# Fitting a nanobody to a bacterial calcium-binding protein

The surface covered by this nanobody lay along a helix of the target and spread onto neighbouring loops and strands, mixing acidic side chains with small hydrophobic patches. The target was a bacterial calcium-binding protein, or possibly one domain of it.

Target sequence: MARRVDQGKTRRAHTGPKRLSTRQLNELVEDAILDAHDESEQRVGFHAVLEEHLAVPFTTTILGMSVEVEGVDFNDAEEIVAICRRGRHRQLISLADLPLPSPPPRGWEWVQAYRHWIRGGR

Starting nanobody: QVQLQESGGGLVQPGGSLRLSCAASGLTSRRNFMSWYRQAPGKERELVATTVSGTSYKQYADSVKGRFTISRDNAKNTVSLQMNSLKPEDTAVYYCNLKLFGSEPGDDYWGQGTQVTVSS

In silico complex, binder last:
């Protein structure tokens, strides 16, 4: 006679959000692209919210190496990139590909909204 | 009502420098492009450089990259164009332009223009 050890009764009564829902991401996207006429204005809108809200500098790990993210910028293709530094070396890494540390920097939700926008609206 | 006032044009020899300035008044806090355009005699008006309020965004026409620098004082809504290594082909009337985010084509604000003449 096998007993079930568990578990419908051990659930917490509720939990707060642990990550952004699709609805939350859509709301951030709508805020970032507010009144934008086209994709070019939308990208500028995202650049603006990221410059305003993403706390820099922060450290993250890329391919096992520690790098410092100093800010965001546009490249010549009008993509948003992270300005990464390790020692005297500087490299631009697509913000869509940049791993975020744990815990993430303040403003991390705008990075997730940008990624969501690229994948869902591009 | 948005108003734009350009200044800083003049006559300069090839290889010289000028600094143009444009002050905007009547703005709300709405995000906007501020740009410099130029129009040479017998040619179409062309974009020279653009920046956006509250950001580090900058874009330049290929013909001026490395020679011209746009800068913006967001607190004063003033944009400047530092023009170095000037060439005779840079001779034009330079116009300040402001476009609010989301506005319709043709709803831009324009200054009256300032003449830049590069002549030996």
């Amino acid at each position: 006679m096998a007993r079930r050890v568990d578990q419908g009764k051990t659930r917490r009564a509720h939990t707060g959000p642990k990550r952004l829902s699709t609805r939350q991401l859509n709301e951030l996207v709508e805020d970032a692209i507010l009144d934008a006429h086209d994709e070019s204005e939308q990208r500028v809108g995202f650049h603006a919210v990221l410059e305003e809200h993403l706390a820099v500098p922060f450290t993250t790990t890329i391919l096992g190496m520690s790098v410092e993210v100093e800010g965001v910028d546009f490249n010549d293709a009008e993509e948003i990139v992270a300005i990464c530094r390790r020692g005297r070396h500087r490299q631009l890494i697509s913000l869509a590909d940049l791993p975020l540390p744990s815990p993430p920097p303040r403003g991390w939700e705008w990075v997730q909204a940008y990624r969501h926008w690229i994948r869902g609206g591009r | 009502q948005v108003q734009l006032q350009e200044s800083g044009g003049g006559l300069v020899q090839p290889g010289g420098s000028l600094r143009l300035s444009c002050a905007a008044s009547g703005l709300t806090s709405r995000r906007n492009f501020m740009s410099w355009y130029r129009q040479a005699p017998g040619k179409e008006r062309e974009l020279v450089a653009t920046t956006v309020s509250g950001t580090s965004y900058k874009q330049y026409a290929d013909s001026v990259k490395g020679r011209f620098t746009i800068s913006r004082d967001n607190a004063k809504n003033t944009v400047s164009l530092q023009m170095n290594s000037l060439k005779p082909e840079d001779t034009a009337v330079y116009y300040c332009n402001l476009k609010l985010f989301g506005s319709e084509p043709g709803d831009d604000y324009w200054g009256q223009g300032t003449q830049v003449t590069v002549s030996s």

All structures and binding effects were predicted by computer, and none was measured. Residues are numbered sequentially along each chain, without an antibody numbering scheme.

At the start, all three binding loops (CDRs) touched the target. In CDR1, Phe33 rested on target Glu41. In CDR2, Val52 and Tyr57 met target Val44, Tyr57 also reached target Phe74, and Ser56 hydrogen-bonded to target Glu51. In CDR3, Lys99 formed a salt bridge with target Glu41, while Phe101 lay against target Glu41 and Val44. Each mutant was compared with its parent sequence, the best design up to that point.

## 1. Arg31Ile and Asp107Asn

Binder Arg31, in CDR1, lay against target Ala48, while Asp107, in CDR3, had no lasting target contact. With Arg31Ile and Asp107Asn, predicted binding came out stronger than for the parent sequence, and both were carried forward.

Ile31 only grazed target Val44 and Ala48, and Asn107 found no steady partner, but the nanobody shifted. Its Thr55 moved from target Ala48 to His47 and Phe74, and its Ser56 left target Glu51 to make a backbone hydrogen bond to target Asp73. The gain may have come from this reseating, though neither replacement could be credited alone.

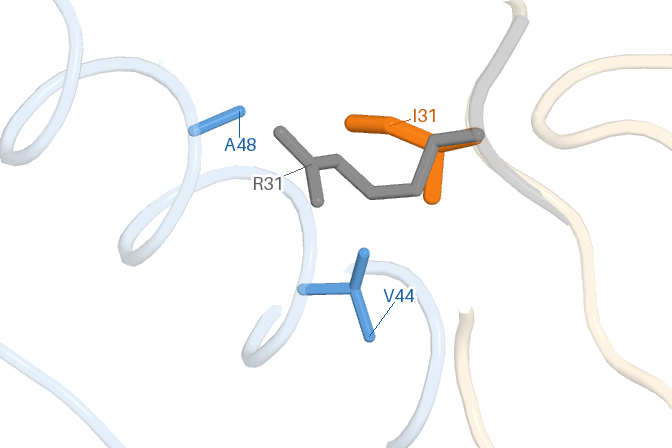
Arg31Ile near target Val44 and Ala48, with the old binder overlaid on the new pose, the old side chain gray, the new one orange and target residues blue. These views use one predicted model apiece and draw its polar contacts as dashes; the text follows the consensus of the predictions, so the two can differ.

## 2. Gln59His and Asp108Gly

Binder Gln59, in CDR2, leaned on target Glu78, and Asp108, in CDR3, had no steady partner on the target. Grafting Gln59His and Asp108Gly onto the parent sequence greatly loosened its predicted grip.

No reliable bound arrangement emerged, so contacts could not explain the loss. Glycine may have made the base of CDR3 too flexible.

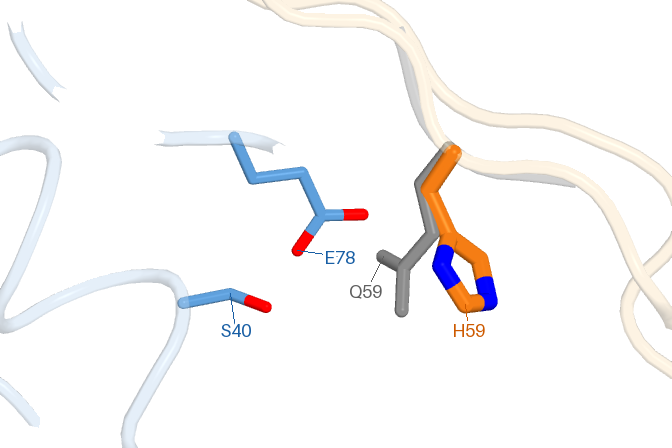
Gln59His, overlaid on the parent pose, beside target Ser40 and Glu78.

## 3. Gly54Arg and Gln59His

Here the change at binder Gln59, the neighbour of target Glu78, was paired with one at Gly54, which made no stable contact. The CDR2 replacements Gly54Arg and Gln59His sharply weakened predicted binding.

The mutant could not be placed with confidence. Glycine permits backbone angles that arginine disfavours, so the loop may have been strained. Although Gln59His had now appeared in two losses, neither isolated it.

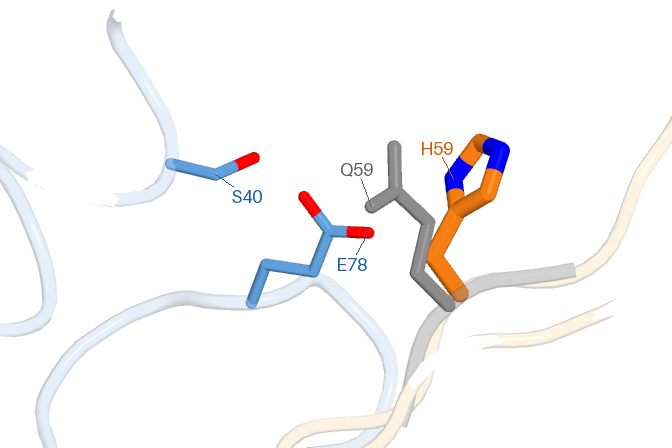
Target Ser40 and Glu78 with Gln59His, superimposed on the parent pose.

## 4. Gln59His and Gly102Arg

Binder Gln59 still rested on target Glu78, and the backbone of Gly102, in CDR3, hydrogen-bonded to target Glu41. With Gln59His and Gly102Arg, computed binding came out stronger, and both joined the parent sequence.

His59 stayed against target Glu78 and added a hydrogen bond to it. Arg102 lay along target Leu34 and Asp35 and hydrogen-bonded to the target backbone at Ala32 and Leu34. The glycine's bond was lost, as was a contact between binder Phe101 and target Asp35. Arginine's long reach and hydrogen-bond donors plausibly suited the carbonyls at this helix end. Histidine was evidently acceptable in this setting, which cast suspicion on its earlier partners, Asp108Gly and Gly54Arg.

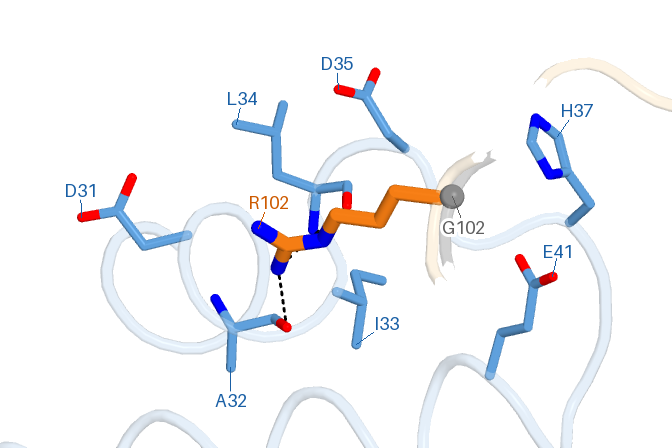
Gly102Arg among target Asp31, Ala32, Leu34, Asp35 and Glu41.

## 5. Phe33Asp and Tyr57Phe

Binder Phe33 now covered target Ser40, Glu41 and Val44. Binder Tyr57 hydrogen-bonded to target Ser40, Arg43 and Glu78 while pressing against Phe74 and Glu78. Introducing Phe33Asp and Tyr57Phe severely loosened the modelled grip.

No dependable complex was obtained. Aspartate would put a negative charge near target Glu41, and phenylalanine lacks tyrosine's hydrogen-bonding hydroxyl, so either could have been responsible.

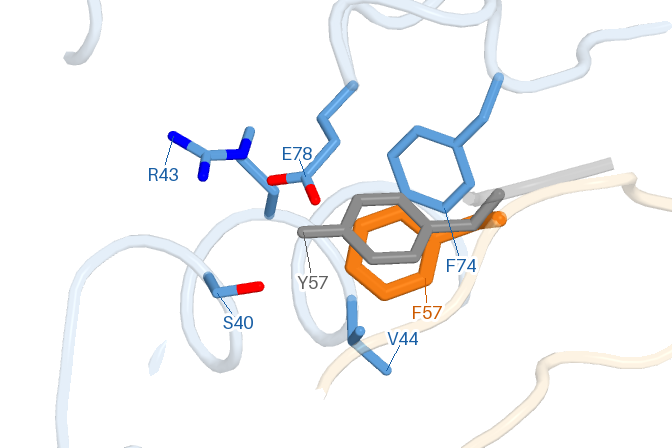
Tyr57Phe amid target Ser40, Arg43, Val44, Phe74 and Glu78.

## 6. Thr55Asn and Tyr57Gln

Binder Thr55 sat against target His47 and Phe74, and Tyr57 linked target Ser40, Arg43 and Glu78. The amide replacements Thr55Asn and Tyr57Gln greatly weakened predicted binding.

The binding geometry was uncertain. Glutamine can form hydrogen bonds, but it probably could not supply the reach and flat packing surface of tyrosine. Asparagine also lacked threonine's methyl group.

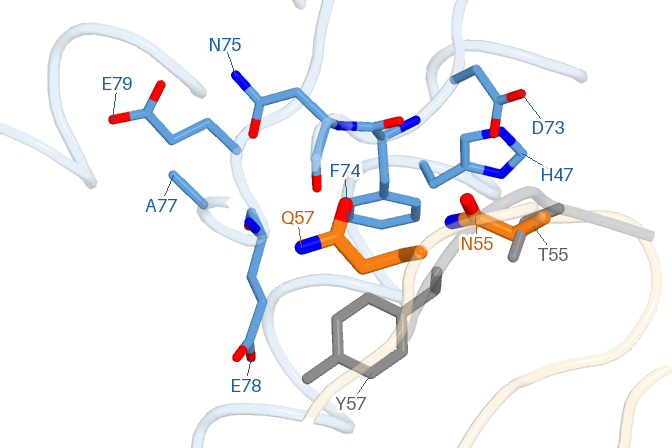
Tyr57Gln and Thr55Asn, overlaid on the parent pose, near target His47, Asp73, Phe74 and Glu78.

## 7. Phe33Asn and His59Gln

Binder Phe33 lay over target Ser40, Glu41 and Val44, and His59 hydrogen-bonded to target Glu78. With Phe33Asn and the reversion His59Gln, predicted binding came out far weaker than for the parent sequence.

No convincing pose was found. Since earlier designs had accommodated glutamine at position 59, losing the aromatic ring seemed the likelier cause.

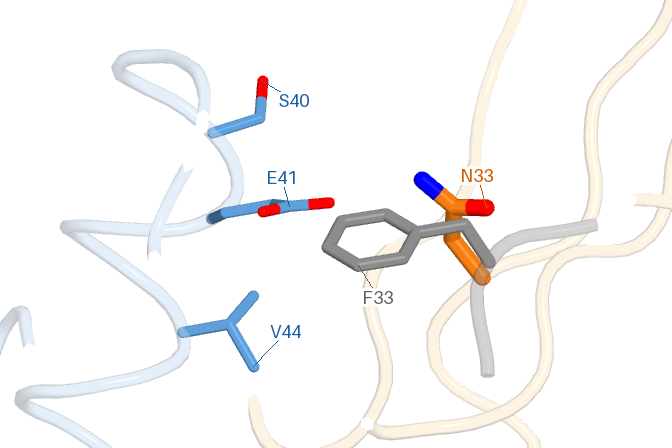
Phe33Asn, overlaid on the parent pose, facing target Ser40, Glu41 and Val44.

## 8. Phe33Leu and Pro105Ser

Binder Phe33 spanned the same helical patch, while Pro105, in CDR3, rested on target His37. Grafting Phe33Leu and Pro105Ser onto the parent sequence greatly loosened its computed grip.

Leu33 reached only target Val44, and Ser105 made no steady contact. Binder Arg102 exchanged its bond to the backbone of target Ala32 for a salt bridge with target Asp31. New packing of binder Ile31 on target Ala48 and binder Lys99 on target Glu41 did not compensate. Hydrophobicity alone appeared insufficient at position 33, although losing the rigid proline may also have mattered.

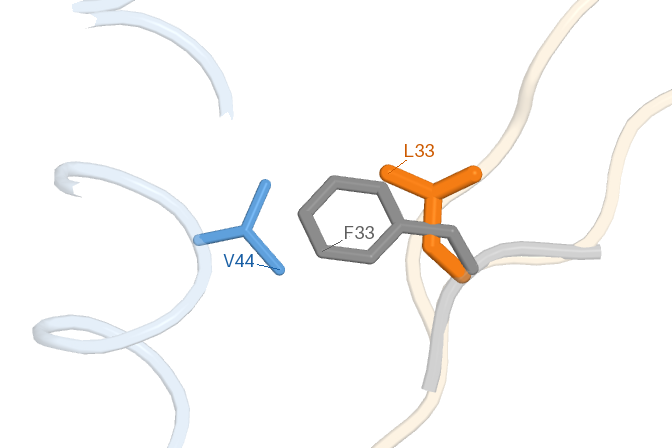
Phe33Leu beside target Val44, with the old binder overlaid on the new pose.

## 9. Ser56Arg and Ser103Thr

Binder Ser56 hydrogen-bonded to target Asp73 through both backbone and side chain, and Ser103, in CDR3, brushed target His37. The loop replacements Ser56Arg and Ser103Thr weakened predicted binding.

Thr103 kept the same faint contact. Arg56 retained the backbone bond and lay against target Asp73, but formed no salt bridge despite the opposite charges. Loss of the serine hydroxyl's hydrogen bond was the probable cost.

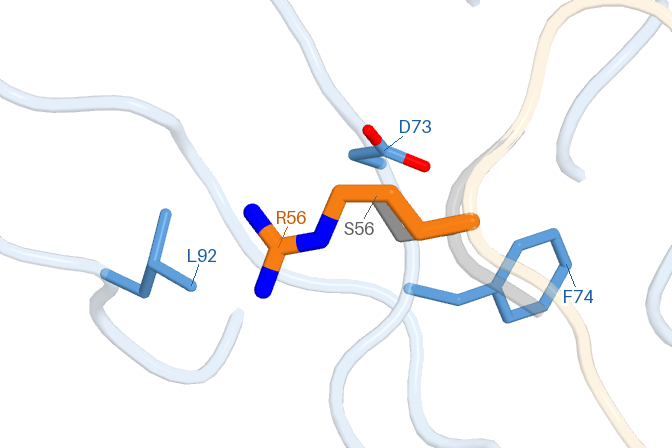
Ser56Arg near target Asp73, Phe74 and Leu92.

## 10. Phe33Asn and Thr55Asn

Binder Phe33 contacted target Ser40, Glu41 and Val44, and Thr55 contacted target His47 and Phe74. With Phe33Asn and Thr55Asn, modelled binding came out much weaker.

The nanobody had no well-defined placement. Both sites had relied on packing, and polar amides are costly to bury without hydrogen-bond partners, which may explain the loss.

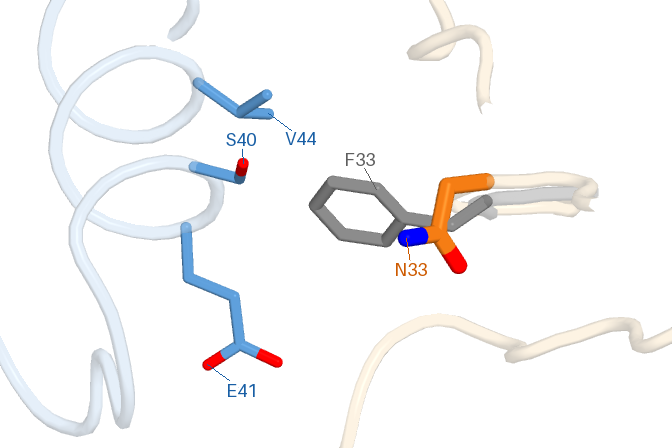
Target Ser40, Glu41 and Val44 with Phe33Asn, superimposed on the parent pose.

## 11. Ile31Tyr and Arg102Ile

Binder Ile31 skimmed target Val44 and Ala48, while Arg102 bonded to the backbone of target Ala32 and Leu34. Adding Ile31Tyr and Arg102Ile to the parent sequence sharply loosened its predicted hold.

No trustworthy structure resulted. An isoleucine side chain cannot donate arginine's hydrogen bonds, and tyrosine may have crowded the target helix.

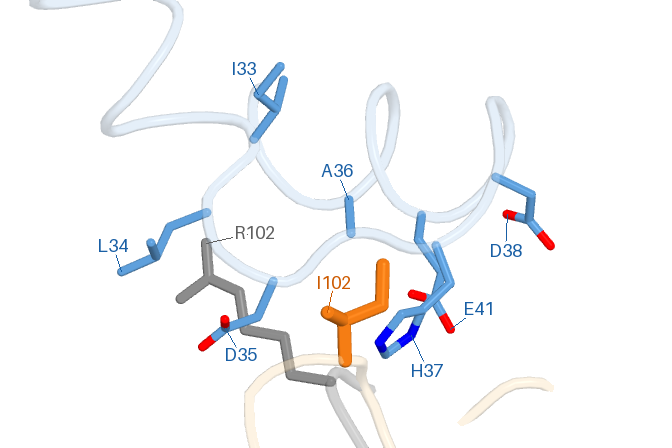
Arg102Ile, overlaid on the parent pose, near target Leu34, Asp35, His37 and Glu41.

## 12. Phe101Tyr and Arg102Gln

Binder Phe101 nestled against target Glu41, Val44 and Gly45, and Arg102 ran along target Leu34 and Asp35. The CDR3 replacements Phe101Tyr and Arg102Gln greatly weakened computed binding.

The new contacts could not be determined. The added hydroxyl may have lacked room against the helix, and the shorter, neutral glutamine may have missed the target backbone.

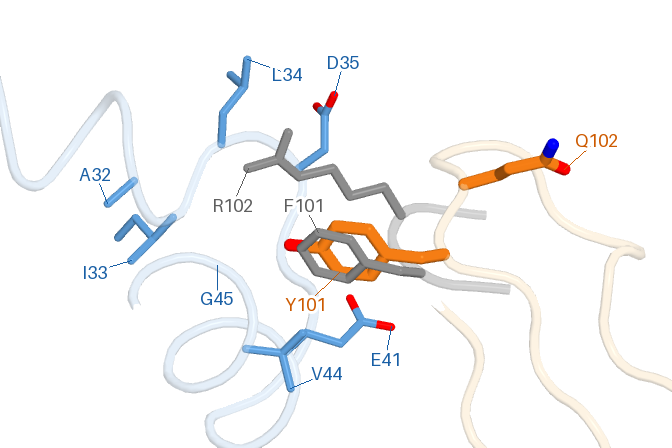
Phe101Tyr and Arg102Gln, overlaid on the parent pose, near target Leu34, Asp35, Glu41, Val44 and Gly45.

## 13. Val52Ile and Tyr57Trp

Binder Val52 touched target Val44, and Tyr57 bonded to target Ser40, Arg43 and Glu78. With Val52Ile and Tyr57Trp, predicted binding came out far weaker than for the parent sequence.

The pose was unresolved. Both replacements added bulk where the fit may already have been close, and tryptophan also removed the tyrosine hydroxyl.

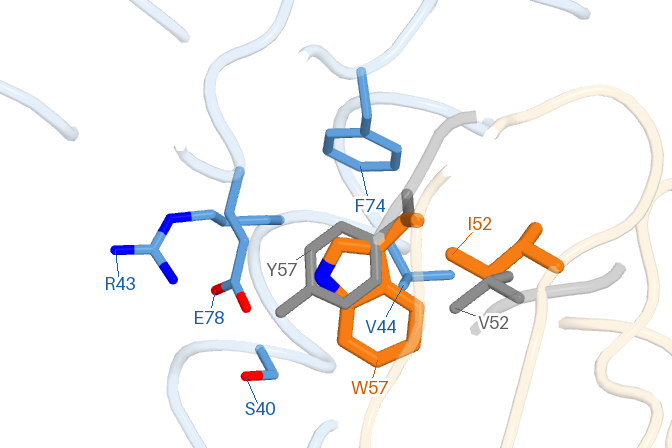
Tyr57Trp and Val52Ile with target Ser40, Arg43, Val44, Phe74 and Glu78.

## 14. Phe33Arg and Tyr57Phe

Binder Phe33 lay on the patch around target Glu41, and Tyr57 held its polar network with target Ser40, Arg43 and Glu78. Grafting on Phe33Arg and Tyr57Phe severely loosened the expected grip.

No reliable complex emerged. Neither charge at position 33 had helped, but both had come with Tyr57Phe, so the missing hydroxyl could have contributed each time.

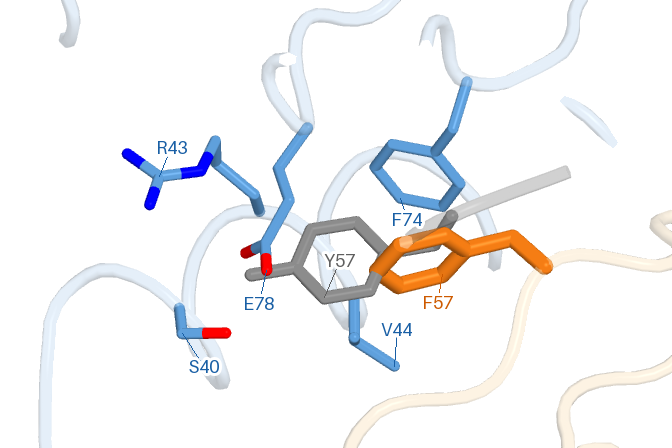
Target Ser40, Arg43, Val44, Phe74 and Glu78 around Tyr57Phe.

## 15. Ser56Gln and Arg102Pro

Binder Ser56 hydrogen-bonded to target Asp73, and Arg102 to the backbone of target Ala32 and Leu34. The loop replacements Ser56Gln and Arg102Pro sharply weakened predicted binding.

Gln56 rested on target Asp73 and kept the backbone bond, but lost the side-chain bond. Pro102 scarcely reached target Asp35, and binder Pro105 came away from target His37. Losing hydrogen bonds in both loops probably accounted for the decline.

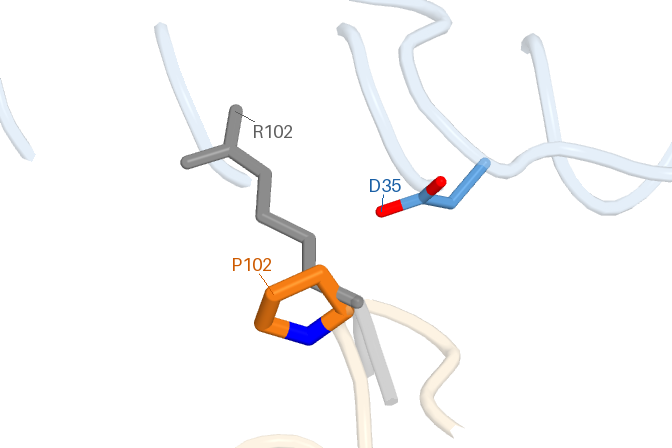
Arg102Pro beside target Asp35, with the old binder overlaid on the new pose.

## 16. Thr55Tyr and Lys58Arg

In the binder's CDR2, Thr55 leaned on target His47 and Phe74, and Lys58 lightly touched target Glu78. With Thr55Tyr and Lys58Arg, computed binding came out much weaker.

The mutant's position on the target was uncertain. Arginine preserved the charge at a marginal contact, so crowding by the much larger tyrosine seemed the more plausible cause.

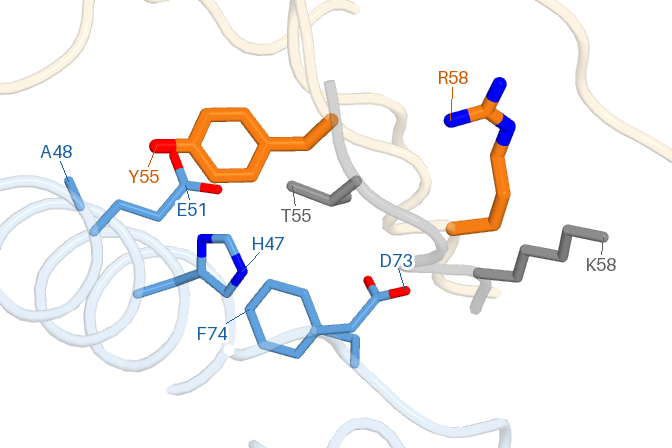
Thr55Tyr and Lys58Arg with target His47, Ala48, Glu51, Asp73 and Phe74.

## 17. Phe33Tyr and Val52Phe

Binder Phe33 and Val52 converged on target Val44. Introducing Phe33Tyr and Val52Phe into the parent sequence greatly loosened its modelled grip.

No clear binding mode was found. Enlarging two side chains that shared one small patch may have overfilled it, leaving open whether Phe33Tyr alone would be tolerated.

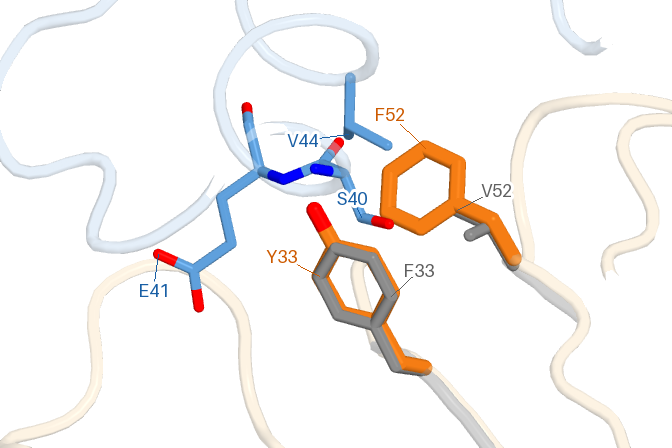
Phe33Tyr and Val52Phe, overlaid on the parent pose, facing target Ser40, Glu41 and Val44.

## 18. Ser56Ile and Arg102Lys

Binder Ser56 engaged target Asp73, and Arg102 engaged target Ala32, Leu34 and Asp35. The replacements Ser56Ile and Arg102Lys severely weakened predicted binding.

Ile56 kept the backbone bond and lay against target Asp73 and Phe74, but had no hydroxyl to offer. Lys102 merely brushed target Asp31 and Asp35. Positive charge alone apparently could not substitute for arginine's guanidinium group, though the two effects were not separated.

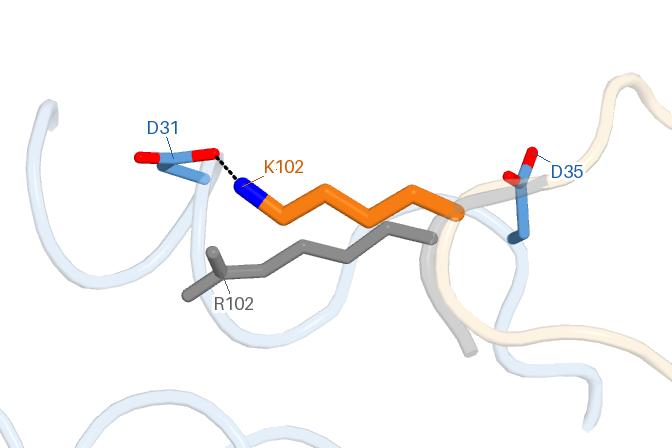
Arg102Lys near target Asp31 and Asp35, with the old binder overlaid on the new pose.

## The resulting design and the target's preferences

The best design was mutant 4, which carried Arg31Ile, Gln59His, Gly102Arg and Asp107Asn. It was predicted to bind far better than the starting nanobody, and its interface was modelled with moderate confidence.

Final nanobody: QVQLQESGGGLVQPGGSLRLSCAASGLTSRINFMSWYRQAPGKERELVATTVSGTSYKHYADSVKGRFTISRDNAKNTVSLQMNSLKPEDTAVYYCNLKLFRSEPGNDYWGQGTQVTVSS

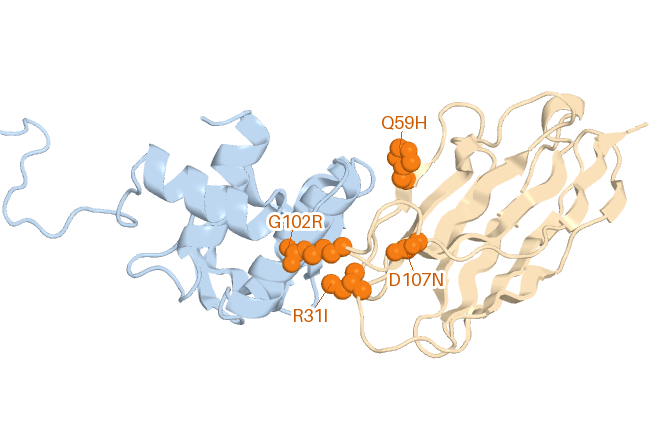
The final complex, with the target pale blue, the binder pale orange and side chains that differ from the start as orange spheres.

The predictions favoured a closely fitted hydrophobic centre, with binder Phe33, Val52 and Phe101 gathered around target Val44, and binder Lys99 pairing with target Glu41. In CDR2, they favoured a compact Thr55 against target His47 and Phe74, the small hydroxyl of Ser56 at target Asp73, and His59 at target Glu78, with Tyr57 linking target Ser40, Arg43 and Glu78. In CDR3, they favoured Arg102 reaching the backbone of target Ala32 and Leu34, and Pro105 resting on target His37.

Because replacements came in pairs, these individual preferences remained inferences. Taken together, the predictions argued against shrinking, charging or overfilling the hydrophobic centre, and against removing the hydrogen-bonding groups at binder positions 56, 57 and 102. Even on this acidic surface, added positive charge was favoured only where the side chain also found specific partners.